Scientist: The target is a bacterial DUF2442 domain-containing protein.

Target sequence: MNYELVDAKYVKDFVVWVQFDDGVQGEIDLKPELYGPVFEPLLDPSQFRKFSIHPEFHTLVWESGADIAPEFLHEKAQSCGGIEENRRF

Starting minibinder: SIYRLYVSEEVYDRFLEELRKRGYELIEEEIPGSPVVRVVKDGKVAYLKLLNSPPKDPDRPRFRPLRISSKSAEDLAREIRRIAKEVLAAQ

Co-folded model of the target and the binder:
Amino acid sequence: MNYELVDAKYVKDFVVWVQFDDGVQGEIDLKPELYGPVFEPLLDPSQFRKFSIHPEFHTLVWESGADIAPEFLHEKAQSCGGIEENRRF
Amino acid sequence: SIYRLYVSEEVYDRFLEELRKRGYELIEEEIPGSPVVRVVKDGKVAYLKLLNSPPKDPDRPRFRPLRISSKSAEDLAREIRRIAKEVLAAQ
Repeated sequence: MNYELVDAKYVKDFVVWVQFDDGVQGEIDLKPELYGPVFEPLLDPSQFRKFSIHPEFHTLVWESGADIAPEFLHEKAQSCGGIEENRRF
Repeated sequence: SIYRLYVSEEVYDRFLEELRKRGYELIEEEIPGSPVVRVVKDGKVAYLKLLNSPPKDPDRPRFRPLRISSKSAEDLAREIRRIAKEVLAAQ
């Protein structure tokens, strides 16, 4: 098995802290992902902060229909974390 | 369990139509972006979601992650996944 996203919290600007059940965690700057019709509405900080974890798929989601796959977040958290779990597979 | 595939939007539309042809009831969320589709058959429920997030294969940017899940009816989720693979193979 893989990992699942278990927590997510707003940090600042367009940065979200995420935590996975395999122990990986980190802060991720999502601003580079906020392009195109689905994601551009999230450039409004009040809308960006209104994310949640989907109860069935465990994706990061917004009411607007935007979503970010846990695999993307997991890879970014490992890169940003640096010191912690720098393993893949 | 959550099954993971990568499909184009065109394949996804054909997959939904194939499910309807086979007698599955589909109920879509009314939201833009990535609505969840609830799939019902014989009182069992599964869920589909075609994600908007970055594709797993950057060389195939039109292919989006498809998720298929049912915690209450694993056999239904497996059947739906098989159908998705058939539609993929038929293109």

All structures and binding outcomes here are computed, and none comes from an assay.

What is the verdict on the binder substitutions Asn52→Tyr + Arg67→Ala?

Colleague: Beneficial in the prediction, so this becomes the parent sequence. In the binder's loop, Tyr52 gives up asparagine's hydrogen bond to the target's Gly65 backbone but reaches the target's Tyr35 and Phe39. On a strand, Ala67 still touches target Phe57 but loses arginine's salt bridge to target Glu71. The new aromatic contact may outweigh that loss, though the two substitutions are not separated.

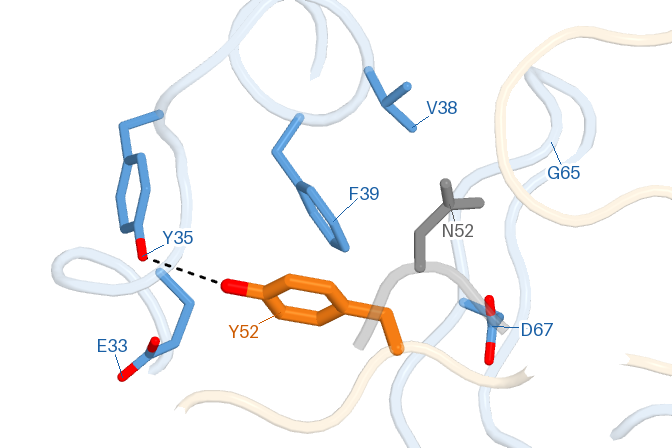
Asn52→Tyr near target Tyr35, Val38, Phe39 and Gly65, with the old side chain gray, the new one orange and target residues blue. The close-ups each come from a single predicted structure, whose polar contacts are dashed; some don't hold up in repeat predictions, and the text doesn't count them.

Scientist: Leu51→Tyr + Pro54→Phe: keep or toss?

Colleague: Toss; predicted binding is far worse. In the parent sequence, these loop residues both meet the target, Leu51 at Thr59, Asp67 and Ala69, and Pro54 at Glu33 and Phe72. The variant has no reliable pose, so crowding by the larger rings is only a guess.

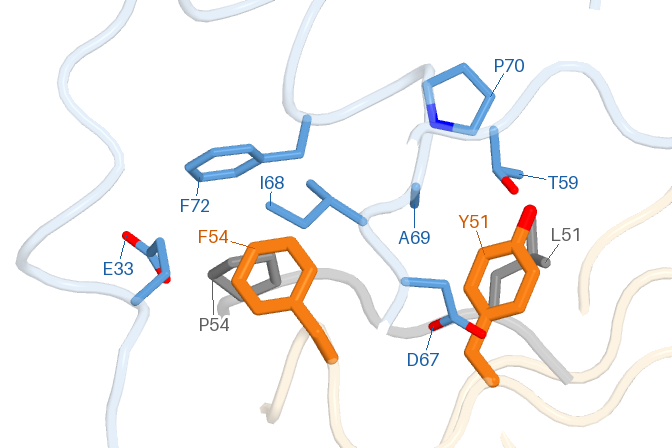
Leu51→Tyr + Pro54→Phe beside target Glu33, Thr59, Asp67, Ala69 and Phe72.

Scientist: Does Tyr52→Arg + Lys71→Met favor or disfavor binding?

Colleague: It is predicted to disfavor binding. The binder's Lys71 only grazes the target, whereas Tyr52 rests on target Phe39, making the lost ring the likelier cause. The variant's placement is too uncertain to confirm that.

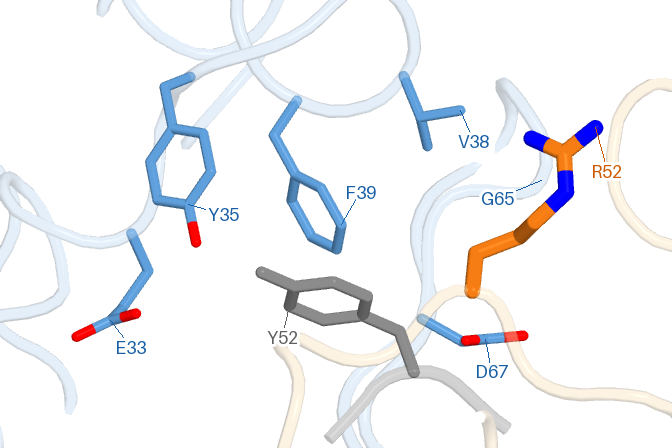
Tyr52→Arg near target Tyr35, Val38 and Phe39.

Scientist: What's the binding verdict on Tyr6→Phe + Val36→Tyr + Leu51→Tyr?

Colleague: Unfavorable: much weaker predicted binding, again without a dependable pose. On the binder's strands, Tyr6 had brushed target Glu71 and Val36 had leaned on target Phe57. Tyr51 is shared with the earlier large setback, which casts suspicion on it without isolating it.

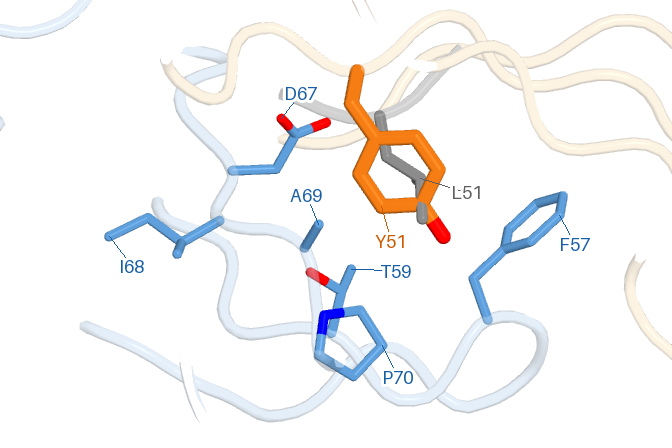
Leu51→Tyr among target Phe57, Thr59, Asp67 and Ala69.

Scientist: Would one expect Ile31→Val to bind less well than the parent sequence?

Colleague: No, better binding is expected, and it is carried forward. This strand residue keeps its contact with target Gly65 and adds Ser64, while binder Val36 gains target His54. Dropping one carbon may let the binder sit closer.

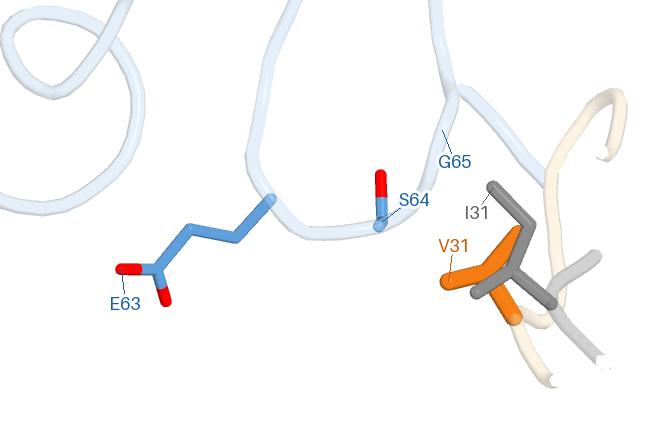
Ile31→Val beside target Glu63, Ser64 and Gly65.

Scientist: And the verdict on Arg4→Thr + Ala67→Met?

Colleague: Beneficial by prediction, and both join the parent sequence. Thr4, on the first strand, surrenders arginine's salt bridge to target Glu71, which now takes a hydrogen bond from binder Tyr6. Met67 reaches past target Phe57 to Pro70, a nonpolar surface suited to its flexible chain. Binder Ser53 also gains hydrogen bonds to target Asp67, though Val31 loses its contacts with target Ser64 and Gly65. Neither substitution can claim the gain alone.

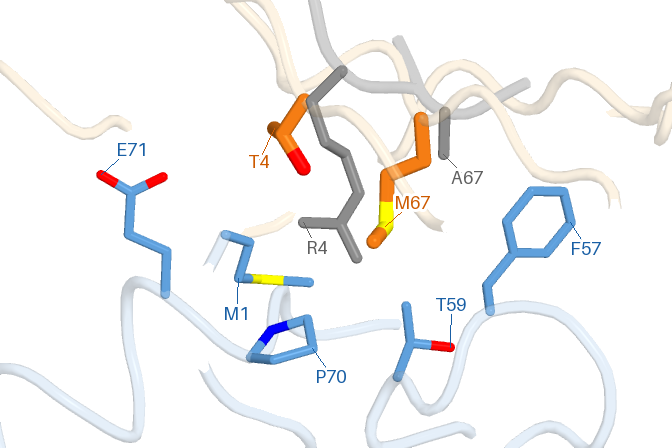
Arg4→Thr + Ala67→Met near target Phe57, Thr59, Pro70 and Glu71.

Scientist: Keep or toss Tyr6→Asp + Ser53→Ile?

Colleague: Toss; modelled binding worsens sharply. Asp6 loses the hydrogen bond to target Glu71, and its negative charge may be repelled there. In the loop, Ser53 had hydrogen-bonded to target Asp67 and the Ala69 backbone, whereas Ile53 merely rests against Ala69 and Glu71. Two polar anchors disappear together.

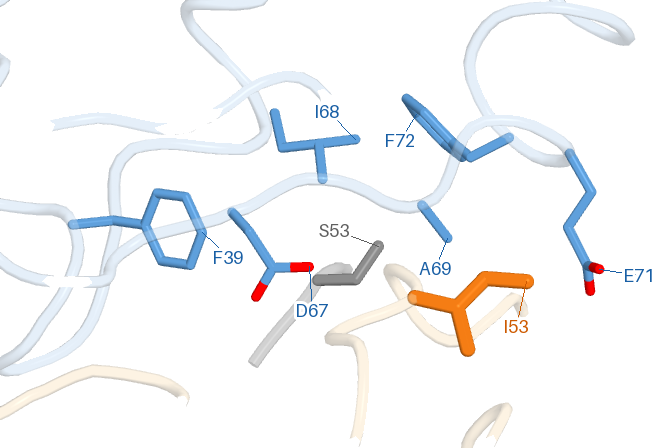
Ser53→Ile beside target Asp67, Ile68, Ala69 and Glu71.

Scientist: Comment on whether Tyr6→Lys + Met67→Ile + Ser69→Arg favors binding.

Colleague: It strongly disfavors predicted binding. Lys6 makes no lasting contact, despite being opposite in charge to target Glu71. Ile67 keeps target Phe57 but loses Pro70. On the same strand, Arg69 forms a salt bridge with target Glu56 but lacks serine's contact with Phe57. The new charge pair apparently cannot cover the combined losses.

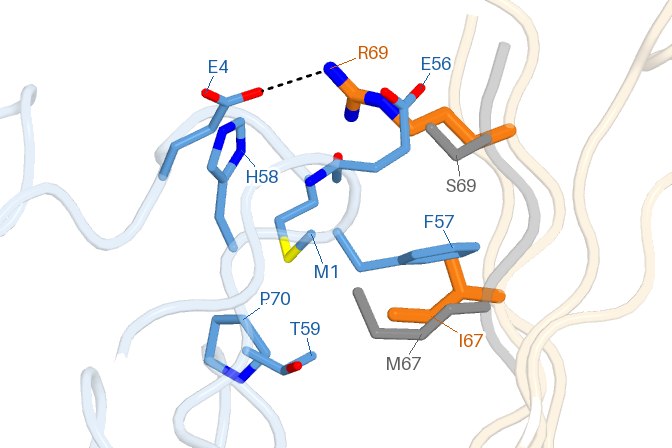
Met67→Ile + Ser69→Arg near target Glu56, Phe57 and Pro70.

Scientist: What's the binding verdict on Pro32→Gly + Leu51→Phe?

Colleague: Unfavorable: far weaker in the model. Binder loop position 32 only skims the target with either residue. Phe51 retains leucine's partners and adds target Phe57 and Ile68, yet binder Ile2 loses Phe57 and binder Pro54 loses Ile68. The ring may be displacing its neighbors, so touching more residues need not mean fitting better.

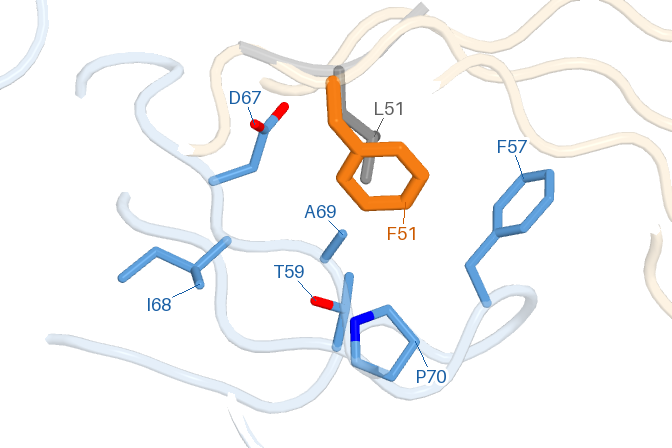
Leu51→Phe among target Phe57, Thr59, Asp67, Ile68 and Ala69.

Scientist: Is Pro32→Trp + Leu48→Trp + Met67→Asp predicted to bind less well than the parent sequence?

Colleague: Yes, much weaker binding is predicted, and no trustworthy pose emerges. Binder Pro32 and the strand residue Leu48 had little contact with the target. The binder's new Asp67 puts a charge where methionine covered target Phe57 and Pro70, which is plausibly costly, but either bulky tryptophan could also be responsible.

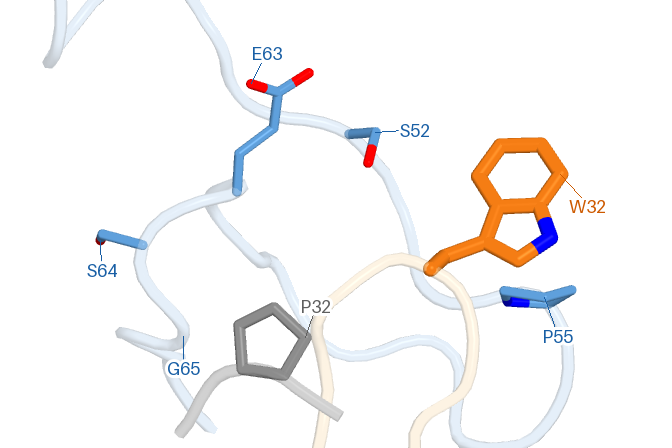
Pro32→Trp, with the variant laid onto the earlier design's pose, near target Pro55, Glu63, Ser64 and Gly65.

Scientist: Verdict on Leu51→Arg + Pro55→Gly + Lys56→Asn?

Colleague: Predicted to be severely detrimental. These loop substitutions replace leucine's compact packing with a long charged chain, probably loosen the backbone, and remove Lys56's salt bridge to target Glu71. With the pose unresolved, their effects cannot be told apart.

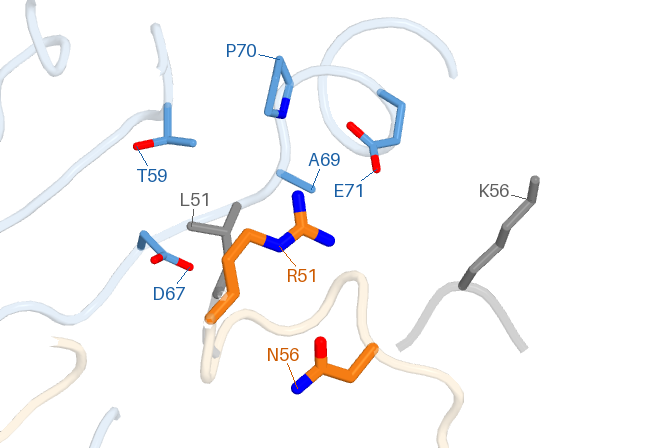
Leu51→Arg + Lys56→Asn near target Thr59, Asp67, Ala69 and Glu71.

Scientist: Ser8→Thr + Pro32→Gly + Lys56→Leu: keep or toss?

Colleague: Keep; predicted binding improves, giving a new parent sequence. Binder position 8 has no stable target contact before or after, and Gly32 just brushes target Pro55. Leu56 trades the salt bridge for light contact with target Glu71, Phe72 and Glu75. These contacts don't explain the gain. They do suggest that the bridge is dispensable, and Gly32 being tolerated here points to Phe51 as the earlier problem.

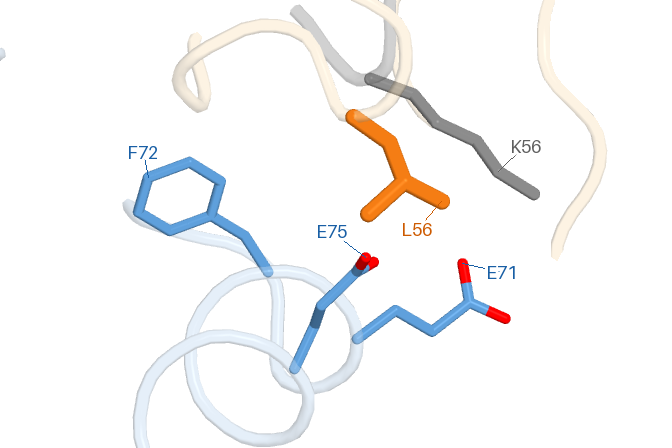
Lys56→Leu beside target Glu71, Phe72 and Glu75.

Scientist: Does Ile2→Gln + Tyr52→Asn favor or disfavor binding?

Colleague: It heavily disfavors binding in the prediction. On the first strand, Gln2 keeps isoleucine's contact with target Phe57 and adds hydrogen bonds to the backbone of target Met1 and Phe57. Asn52 recovers its bond to target Gly65 but loses Phe39, on which the tyrosine packs along with Val38. Extra hydrogen bonds seem a poor exchange for nonpolar packing.

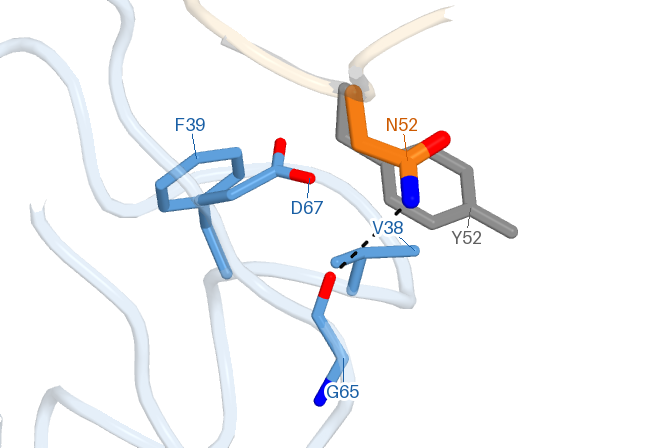
Tyr52→Asn near target Val38, Phe39, Gly65 and Asp67.

Scientist: What's the binding verdict on Tyr52→Glu alone?

Colleague: Unfavorable: weaker computed binding. Glu52 keeps target Val38 and the backbone hydrogen bond to target Asp67, but loses Phe39. This step isolates the position, and suggests that a ring suits the hydrophobic patch better than an acid, especially with Asp67 nearby.

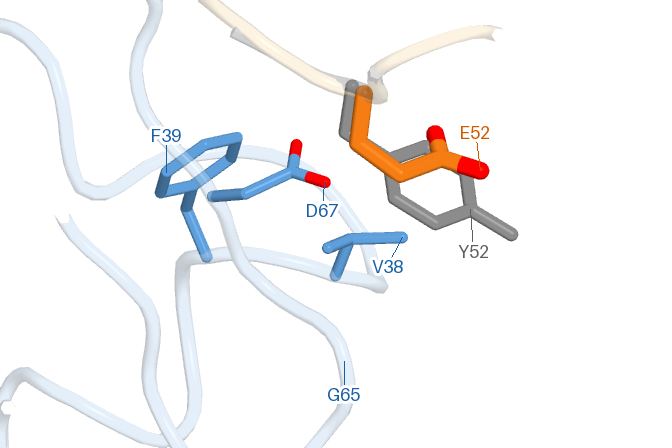
Tyr52→Glu near target Val38, Phe39 and Asp67.

Scientist: Would one expect Leu51→Asn + Tyr52→His + Pro65→Leu to bind less well?

Colleague: Yes, far weaker binding is expected. His52 preserves the contacts with target Val38 and Phe39. Asn51, however, hydrogen-bonds to the target's Ala69 backbone while losing Thr59 and Asp67, and the strand residue at 65 shifts from target Ala69 to Glu71. Keeping a ring at 52 is not enough here, perhaps because leucine's packing is gone.

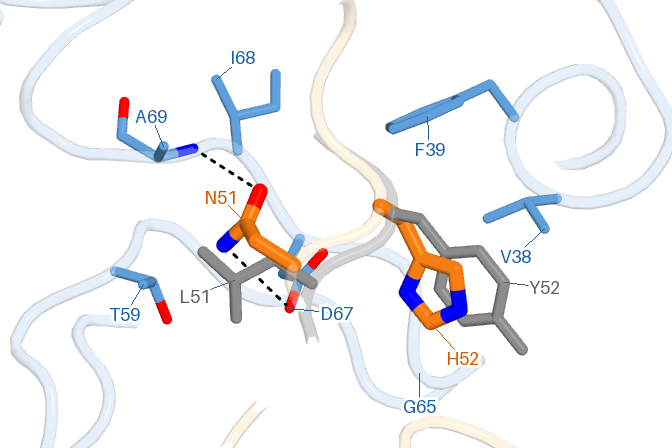
Leu51→Asn + Tyr52→His among target Val38, Phe39, Thr59, Asp67 and Ala69.

Scientist: Verdict on Gly32→Asn + Tyr52→Asp?

Colleague: Detrimental, by prediction. Asn32 remains at the fringe, now near target Glu63 and Gly65. Asp52 keeps only target Val38, losing Phe39 and the backbone bond to Asp67, and binder Tyr6 lets go of target Glu71. That is consistent with an acid being ill-suited to position 52.

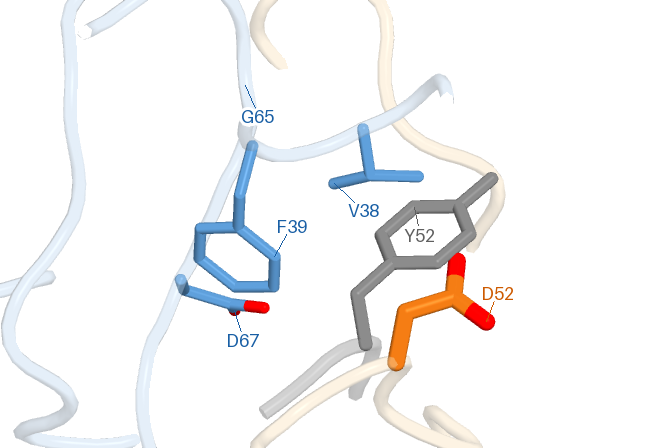
Tyr52→Asp near target Val38, Phe39 and Asp67.

Scientist: Keep or toss Met67→His?

Colleague: Toss; predicted binding worsens. In the parent sequence, Met67 spans target Phe57, Thr59 and Pro70. His67 retains only Phe57 among these, and its new hydrogen bond to target Glu71 apparently fails to repay the lost packing.

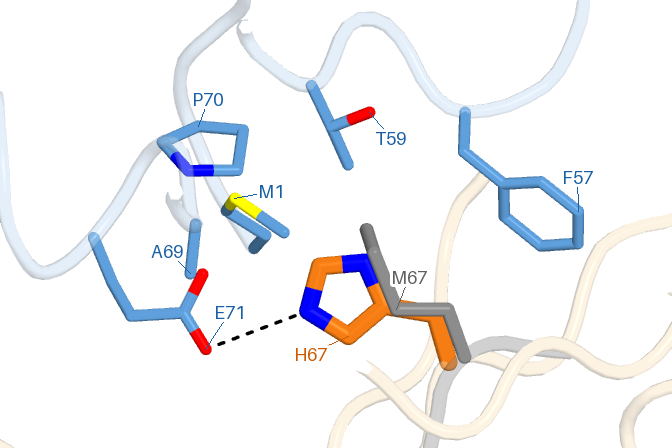
Met67→His beside target Phe57, Thr59, Pro70 and Glu71.

Scientist: Which design comes out best overall?

Colleague: The one carrying Arg4→Thr + Ser8→Thr + Ile31→Val + Pro32→Gly + Asn52→Tyr + Lys56→Leu + Arg67→Met. It is predicted to bind far better than the start, with a confidently modelled interface.

Final sequence: SIYTLYVTEEVYDRFLEELRKRGYELIEEEVGGSPVVRVVKDGKVAYLKLLYSPPLDPDRPRFRPLMISSKSAEDLAREIRRIAKEVLAAQ

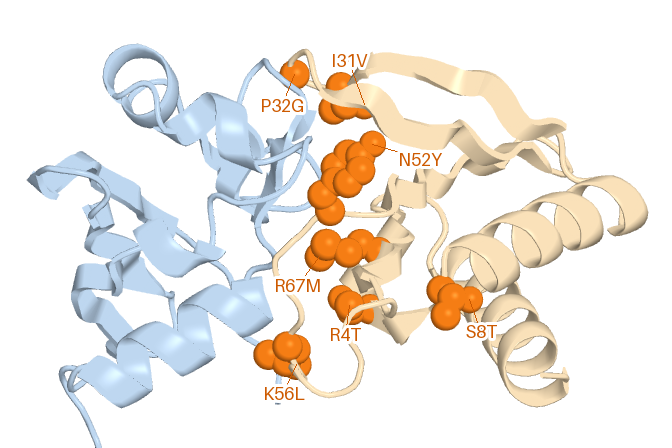
The whole final complex, with the target pale blue, the binder pale orange and side chains that differ from the start as orange spheres.

Scientist: What does this target want from a binder?

Colleague: The predictions favor a closely fitted loop along the target's Asp67 to Ala69. That means a medium aliphatic Leu51, an aromatic Tyr52 over target Val38 and Phe39, a small hydrogen-bonding Ser53, and a compact Pro54 against target Phe72.

On the binder's strands, they favor surrounding target Phe57 with Ile2, Val36, Tyr47, Lys49 and a flexible, nonpolar Met67 that also reaches target Pro70. Valine is preferred to isoleucine at 31. Tyr6 and Ser69 supply hydrogen bonds to target Glu71 and Glu56, respectively, while salt bridges to Glu71 appear dispensable.

They argue against acids at binder position 52 and histidine at 67. Less certainly, since these came with other substitutions, they discourage rings or polar residues at 51, isoleucine at 53 and charges at 6. Above all, they disfavor giving up fitted nonpolar packing for an extra hydrogen bond or charge pair.